A phenylalanine on a loop marks this site on the target, a 3-beta hydroxysteroid dehydrogenase/isomerase domain-containing protein from Pucciniales. The binder is a 94-residue minibinder. All structures here are modeled, and every effect on binding is an estimate that no experiment has checked.

Target sequence: MSPKTVLVTGISGFVGSHVAKAFLDRDWIVVGTVRSAKKGDDLLRQPAFAKAAEEKRIRYVVVEDLVSSDFRPAMEGVDALAHTASPFHFDGKNFADYAEPAIKGTSNVLEAAKEFSQIKAVVVTSSFVAIVNREPPTQQAHRVYTEEDWLPIGYEEAEAQTNPGVWYCASKKFAEMKAWEIKESGASWSMATICPPMIFGPVIHTTALNSLNESSGQLYRLLSGQTNQGEIPETVFPACSDVCDVAEAHVEAIIQQSTGRFLVSSSEYDNQRVVDFIRERFPEASGRAPIGNPGKHYLREDIYQLDPKKAVNTFGLKIKTFDQVFGDTIQQYLEIEKASVAV

Starting binder: GDEEFIDLIYMLMDNFPDIEDFQQALDEILEAFEDGDDEEAIELIEDLEDQVVDYFNENFDDDPDNDADVMLFFAAMAALQRMLPILERRARRR

Each variant is made from the best design so far, called the template, and compared with it. Substitutions are always in the binder.

## D65G and F74V

Q: The binder's loop residue D65 hydrogen-bonds to target N213 and S215, while F74 in helix 4 rests against target Y98, P164 and G165. Should D65G with F74V go into affinity maturation?

A: No; the pair is predicted to undermine binding, and the model finds no reliable placement. Glycine has no side chain to make those bonds and valine has less reach than a ring, so either could be responsible.

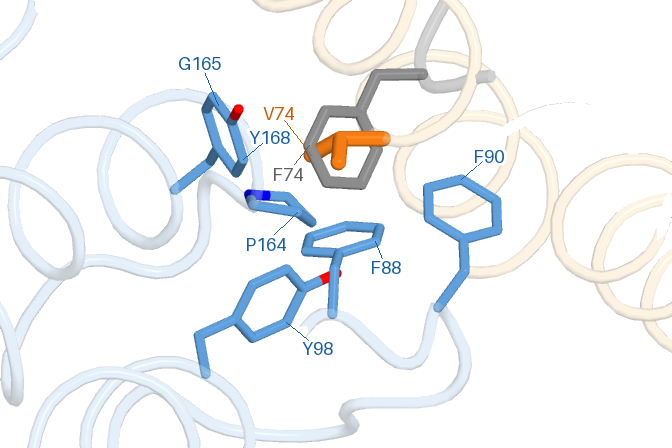
F74V near target Y98, P164 and G165, with the old side chain gray, the new one orange and target residues blue. Dashes in these pictures mark polar contacts in a single prediction; the discussion ignores those that don't recur across predictions.

## V53W and F60M

Q: In the binder's helix 3, V53 touches target D91 and F60 lies against target F88 and F90. Do V53W and F60M leave binding intact?

A: No, they severely impair predicted binding, leaving the docking uncertain. Tryptophan may crowd the target loop, or flexible methionine may be a poor substitute for a ring among rings.

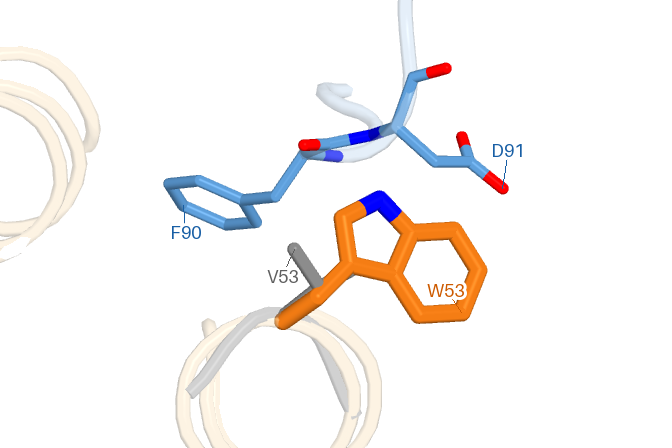
V53W laid onto the earlier design's pose, beside target F90 and D91.

## N66L and A68K

Q: Binder N66, in the loop, hydrogen-bonds to target S86, Y168 and K172, and A68 in helix 4 sits against target E214 and S215. Suppose someone swapped in N66L and A68K. Would that be an upgrade?

A: No, a predicted downgrade, with no dependable pose. Leucine's side chain cannot satisfy those polar partners, and lysine may be too long for alanine's space.

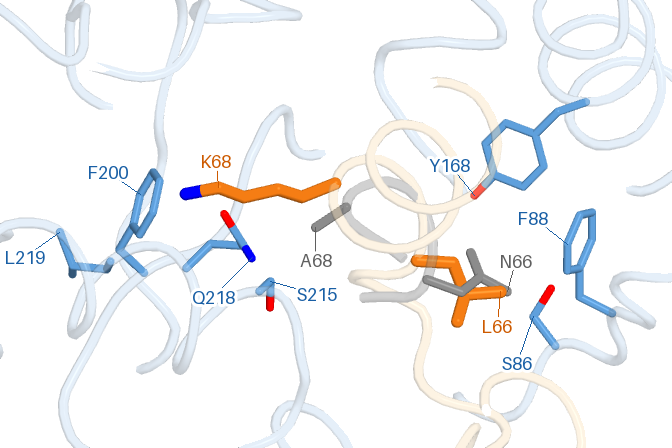
A68K and N66L among target S86, Y168, S215 and Q218.

## P64V and L72V

Q: The binder's loop residue P64 contacts target V15, T84 and T125, and L72 in helix 4 contacts target E214. Would trading the template for the P64V, L72V variant improve our hit?

A: Yes, a predicted improvement, and this becomes the template. The binder shifts position: V64 meets target F88 and forms a backbone hydrogen bond with target S86, a role binder D62 gives up, while V72 touches target Q218. Replacing proline frees a backbone NH and loosens the loop, which may permit the new fit, though L72V could contribute too.

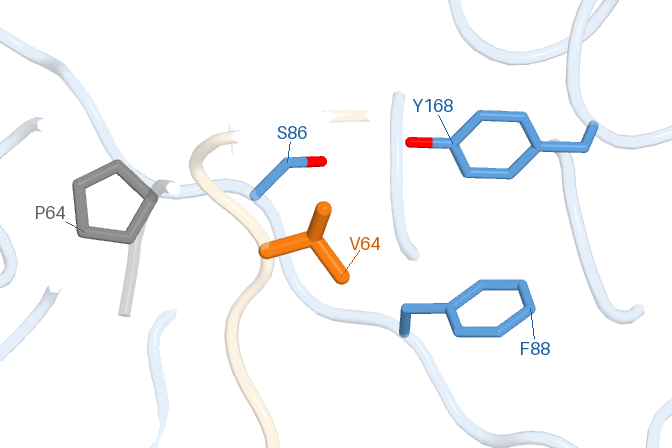
P64V near target S86, F88 and Y168, with the old binder laid onto the new pose.

## D62F, A68P and F74I

Q: Binder D62, in the loop, grazes target R35. In helix 4, A68 now touches target M198, and F74 nestles among target F88, Y98, P164, G165 and Y168. Do D62F, A68P and F74I damage binding?

A: They do; predicted binding suffers badly, and no convincing pose emerges. Proline could distort the helix, isoleucine lacks the flat ring suited to that aromatic patch, and phenylalanine removes a charge near an arginine. Their effects cannot be separated.

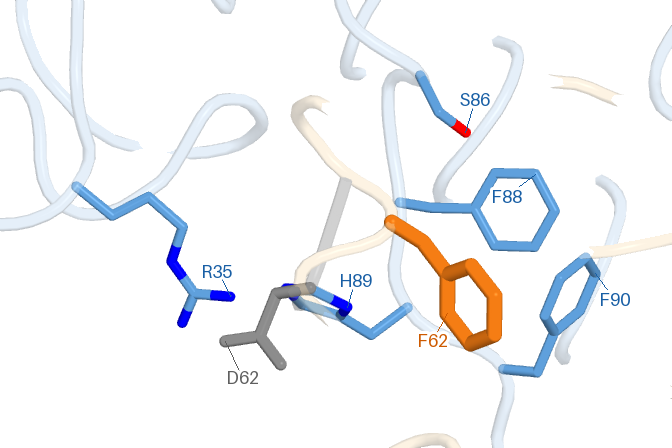
D62F beside target R35, F88 and H89.

## M11N, F16Y and N59K

Q: Binder M11 in helix 1 touches target E234, loop residue F16 brushes target E214, and N59 in helix 3 has no lasting partner. Do M11N, F16Y and N59K do anything to binding?

A: Yes, they are predicted to strengthen it, and all three enter the template. K59 forms a salt bridge with target E214 and hydrogen-bonds to the target L212 backbone. N11 touches target E231, while Y16 still only brushes E214. Binder Y55 and F60 also engage that glutamate. The charge pairing is a plausible cause, but it is not tested alone.

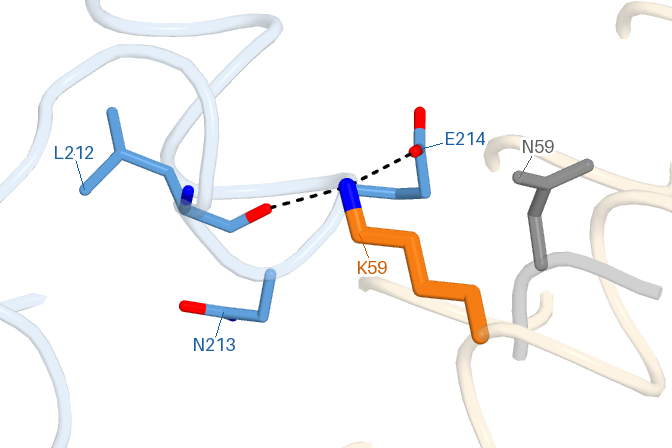
N59K beside target L212, N213 and E214.

## D65S and V72Y

Q: By now, binder D65 hydrogen-bonds to the backbone of target F14, V15 and G16, and V72 fits against target E214, S215 and Q218. Should D65S with V72Y go into affinity maturation?

A: No; they look set to undermine binding sharply. S65 loses those bonds and only skims the surface, while Y72 reaches target Q218 and V236. Consecutive backbone NH groups make a good cradle for a carboxylate, which serine probably cannot replace. Tyrosine's bulk may add to the cost.

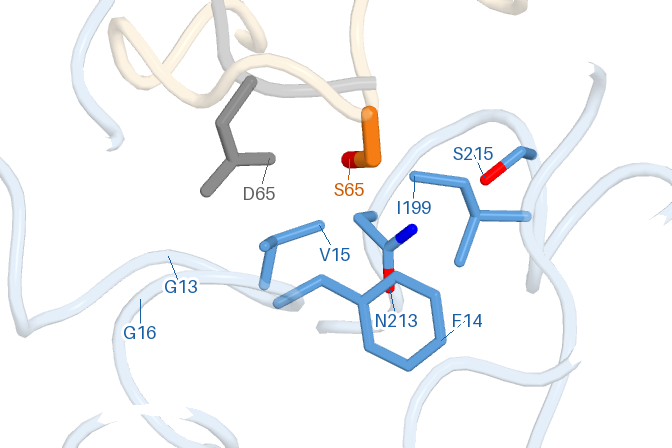
D65S near target G13, F14, V15 and G16.

## D14N and D69S

Q: Binder D14 in helix 1 lightly touches target R221 and E231. D69 in helix 4 hydrogen-bonds to target N213 and S215 and to the backbone of E214 and S215. Do D14N and D69S leave binding intact?

A: No, modeled binding is greatly impaired, and the binder moves. N14 gains a bond to the target E231 backbone, but S69 merely rests against target F90 and E214. Losing the aspartate's hydrogen-bond network is the likelier explanation.

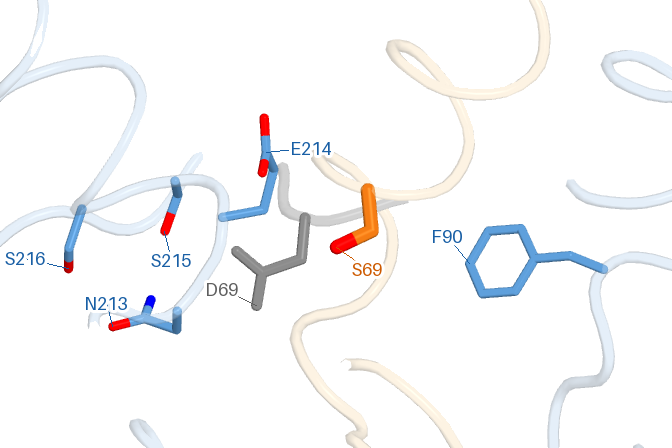
D69S near target F90, N213, E214 and S215.

## M71L and F73V

Q: In the binder's helix 4, M71 lies against target Y168, V236 and F237, and F73 against target F90. Suppose someone swapped in M71L and F73V. Would that be an upgrade?

A: No, the prediction is more of a wash, so the template stays. L71 makes only glancing contacts, and V73 still reaches target F90. Elsewhere, contacts with target H89 appear as others with L212 and E214 vanish. Both positions seem to tolerate these nonpolar replacements, at least together.

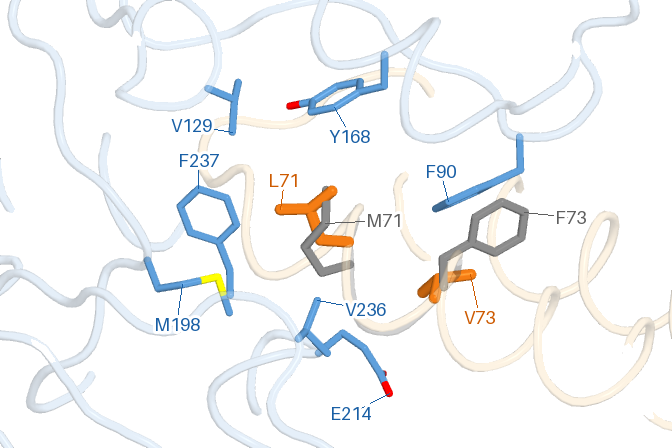
M71L and F73V among target F90, Y168, V236 and F237.

## D63S, N66V and V70G

Q: In the binder's loop, D63 forms a salt bridge with target R35, and N66 hydrogen-bonds to target S215 and the I199 backbone. V70 in helix 4 contacts target F88 and Y168. Would trading the template for the D63S, N66V, V70G variant improve our hit?

A: No, a major predicted setback. The pose changes, S63 has no stable partner, and V66 and G70 hardly reach the target. The binder loop also loses backbone bonds to target S86 and F88. Removing a charge, an amide and a nonpolar contact at once probably unseats it.

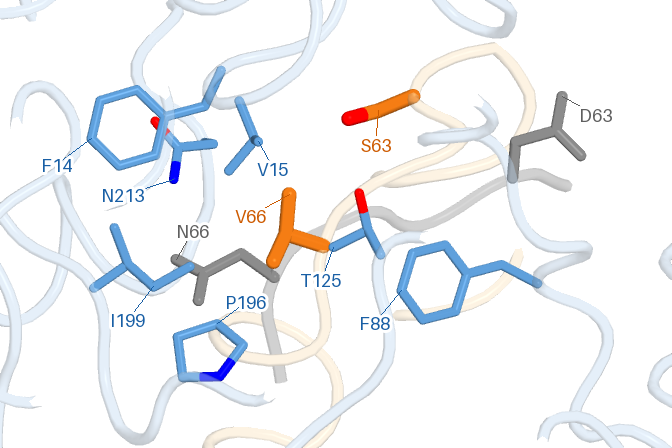
N66V and D63S with target F14, F88, T125 and I199.

## K59E and F73Q

Q: Binder K59 pairs with target E214 and the L212 backbone, while F73 leans on target F90. Do K59E and F73Q damage binding?

A: They do; predicted binding suffers. E59 makes no consistent contact, Q73 touches target F90 and E214, and binder Y55 and F56 lose hold of E214. Turning an attractive charge pair into a repulsive one is a likely cause, though a polar residue at 73 may also hurt.

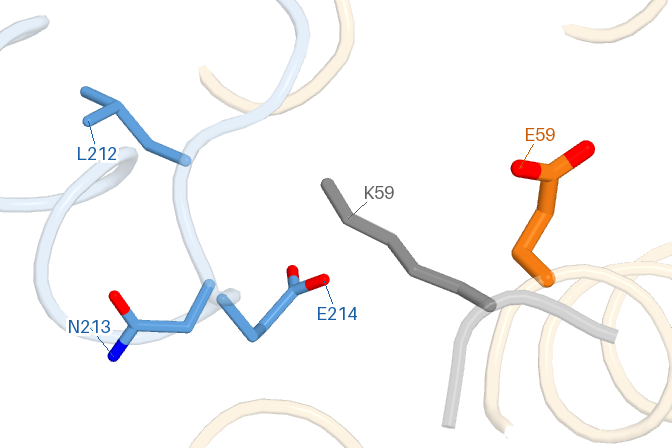
K59E beside target L212, N213 and E214.

## D67E and F73L

Q: In the binder's helix 4, D67 hydrogen-bonds to target S127 and Y168 beside V129 and M198, and F73 contacts target F90. Do D67E and F73L do anything to binding?

A: Yes, they are expected to weaken it greatly. E67 keeps the bond to target Y168 and forms a salt bridge with K172, but loses the S127 bond. L73 touches target F88 and F90, while binder F56 and F60 leave F90. Since valine was tolerated at 73, the extra length at 67 is the stronger suspect.

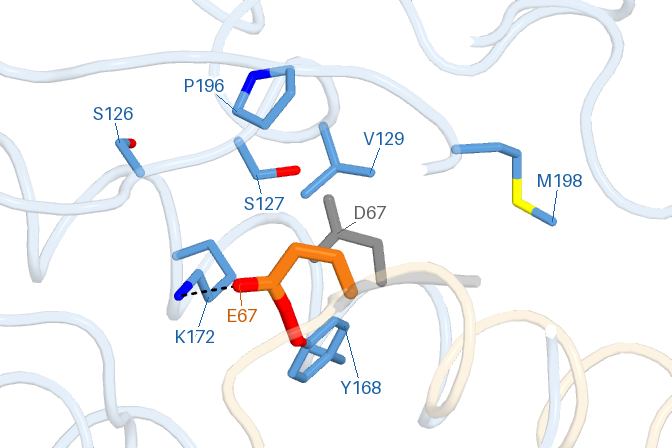
D67E among target S127, Y168, K172 and M198.

## F56R and D63T

Q: Binder F56 in helix 3 contacts target F90 and E214, and D63 contacts target R35 and L66. Should F56R with D63T go into affinity maturation?

A: No; they are predicted to undermine binding heavily. R56 stays on target F90 without pairing with E214, and T63 loses the salt bridge, just grazing target G10, T84 and S86. As with serine, a small hydroxyl side chain may be inadequate at 63, but the lost ring at 56 could matter as much.

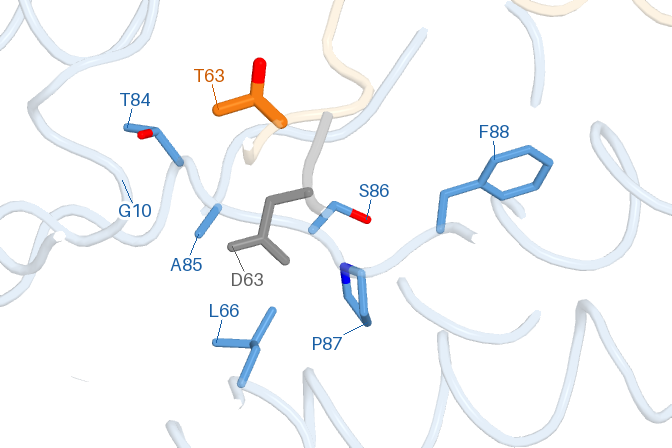
D63T near target G10, T84 and S86.

## D7S and F60Y

Q: Binder D7 in helix 1 has no regular target contact, while F60 lies against target F90 and E214. Do D7S and F60Y leave binding intact?

A: Yes, and they improve it in the model, so both join the template. S7 remains uninvolved. Y60 keeps the ring's contacts and adds a hydrogen bond to the target E214 backbone, the likeliest source of the gain. The loop adjusts too, with binder D61 and D62 taking over the salt bridging to target R35 from D63.

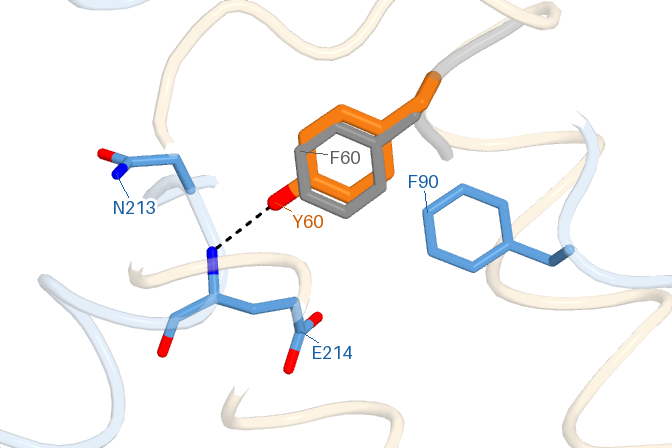
F60Y beside target F90, N213 and E214.

## F56Y and D69E

Q: Binder F56 still contacts target F90 and E214, and D69 hydrogen-bonds to target N213 and S215. Suppose someone swapped in F56Y and D69E. Would that be an upgrade?

A: No, a computed downgrade. Y56 keeps the same partners, but E69 drops the hydrogen bonds and lies against the like-charged target E214. Together with the serine variant, this suggests that 69 needs both aspartate's carboxylate and its short reach.

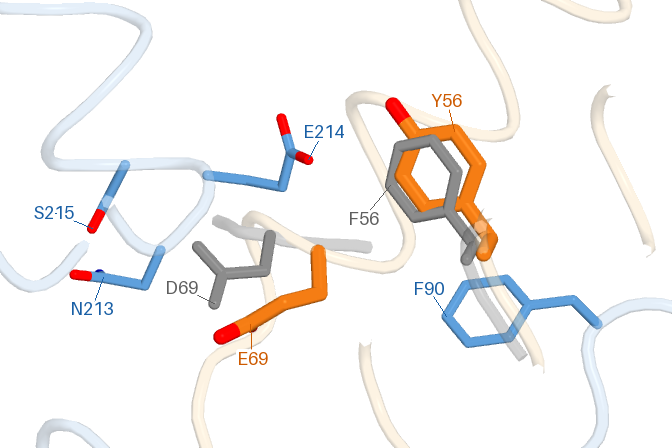
D69E and F56Y near target F90, N213, E214 and S215.

## K59P and D65N

Q: Binder K59 holds target E214 and the L212 backbone, and D65 bonds to the backbone of target V15 and G16. Would trading the template for the K59P, D65N variant improve our hit?

A: No, a large predicted setback. P59 loses the salt bridge, only brushes target K39, and may disturb helix 3. N65 bonds instead to target K172 and the T84 backbone, suggesting that a neutral amide cannot hold the carboxylate's place.

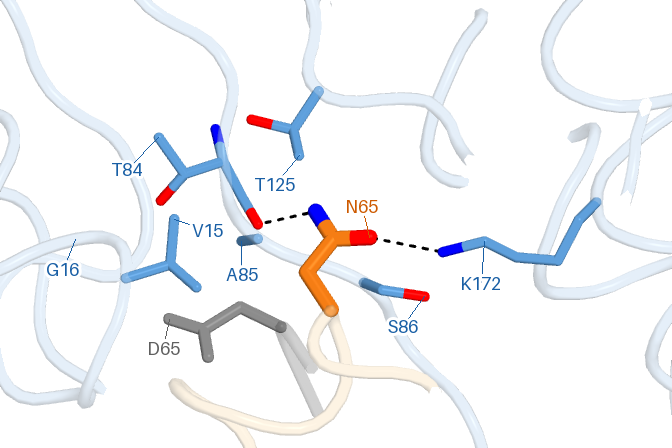
D65N among target V15, G16, T84 and K172.

## D27N and A91L

Q: Neither binder D27 in helix 2 nor A91 in helix 4 maintains contact with the target. Do D27N and A91L damage binding?

A: They don't; predicted binding is stable, and the template is unchanged. Both new residues stay off the interface, which probably explains the indifference.

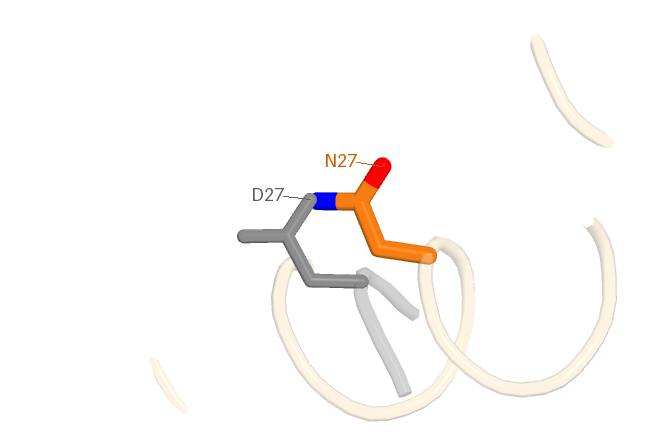
D27N, with no target residue close enough to draw.

## What this target wants

The best design overall carries D7S, M11N, F16Y, N59K, F60Y, P64V and L72V. It has a confident modeled interface and is predicted to bind far better than the start.

Final binder: GDEEFISLIYNLMDNYPDIEDFQQALDEILEAFEDGDDEEAIELIEDLEDQVVDYFNEKYDDDVDNDADVMVFFAAMAALQRMLPILERRARRR

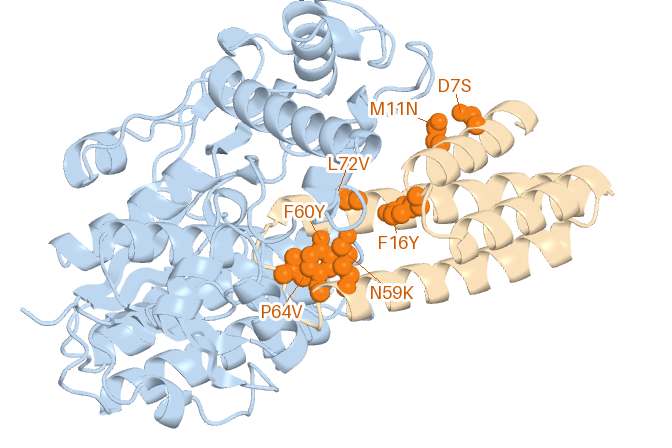
The final complex, with the target pale blue, the binder pale orange and side chains that differ from the start shown as orange spheres.

Because substitutions come in groups, each position's preference is an inference. The predictions favor an acidic binder loop leading into helix 4, with D61 and D62 near target R35, D63 retained, and V64 bonding through its backbone to target S86. Short polar side chains appear to anchor it: D65 at the target V15 and G16 backbone, N66 at target I199 and S215, D67 at target S127, Y168 and K172, and D69 at target N213 and S215.

Around these, the models favor binder rings at 56 and 60 against target F90, a ring at 74 against target Y98 and Y168, and nonpolar residues at 70, 71 and 73. Target E214 seems best served by K59, Y55 and Y60, with a compact V72 alongside.

The predictions discourage neutralizing or lengthening the anchoring aspartates, making 66 hydrophobic, placing an acid at 59, adding bulk at 53, 68 or 72, and putting proline in the contacting helices.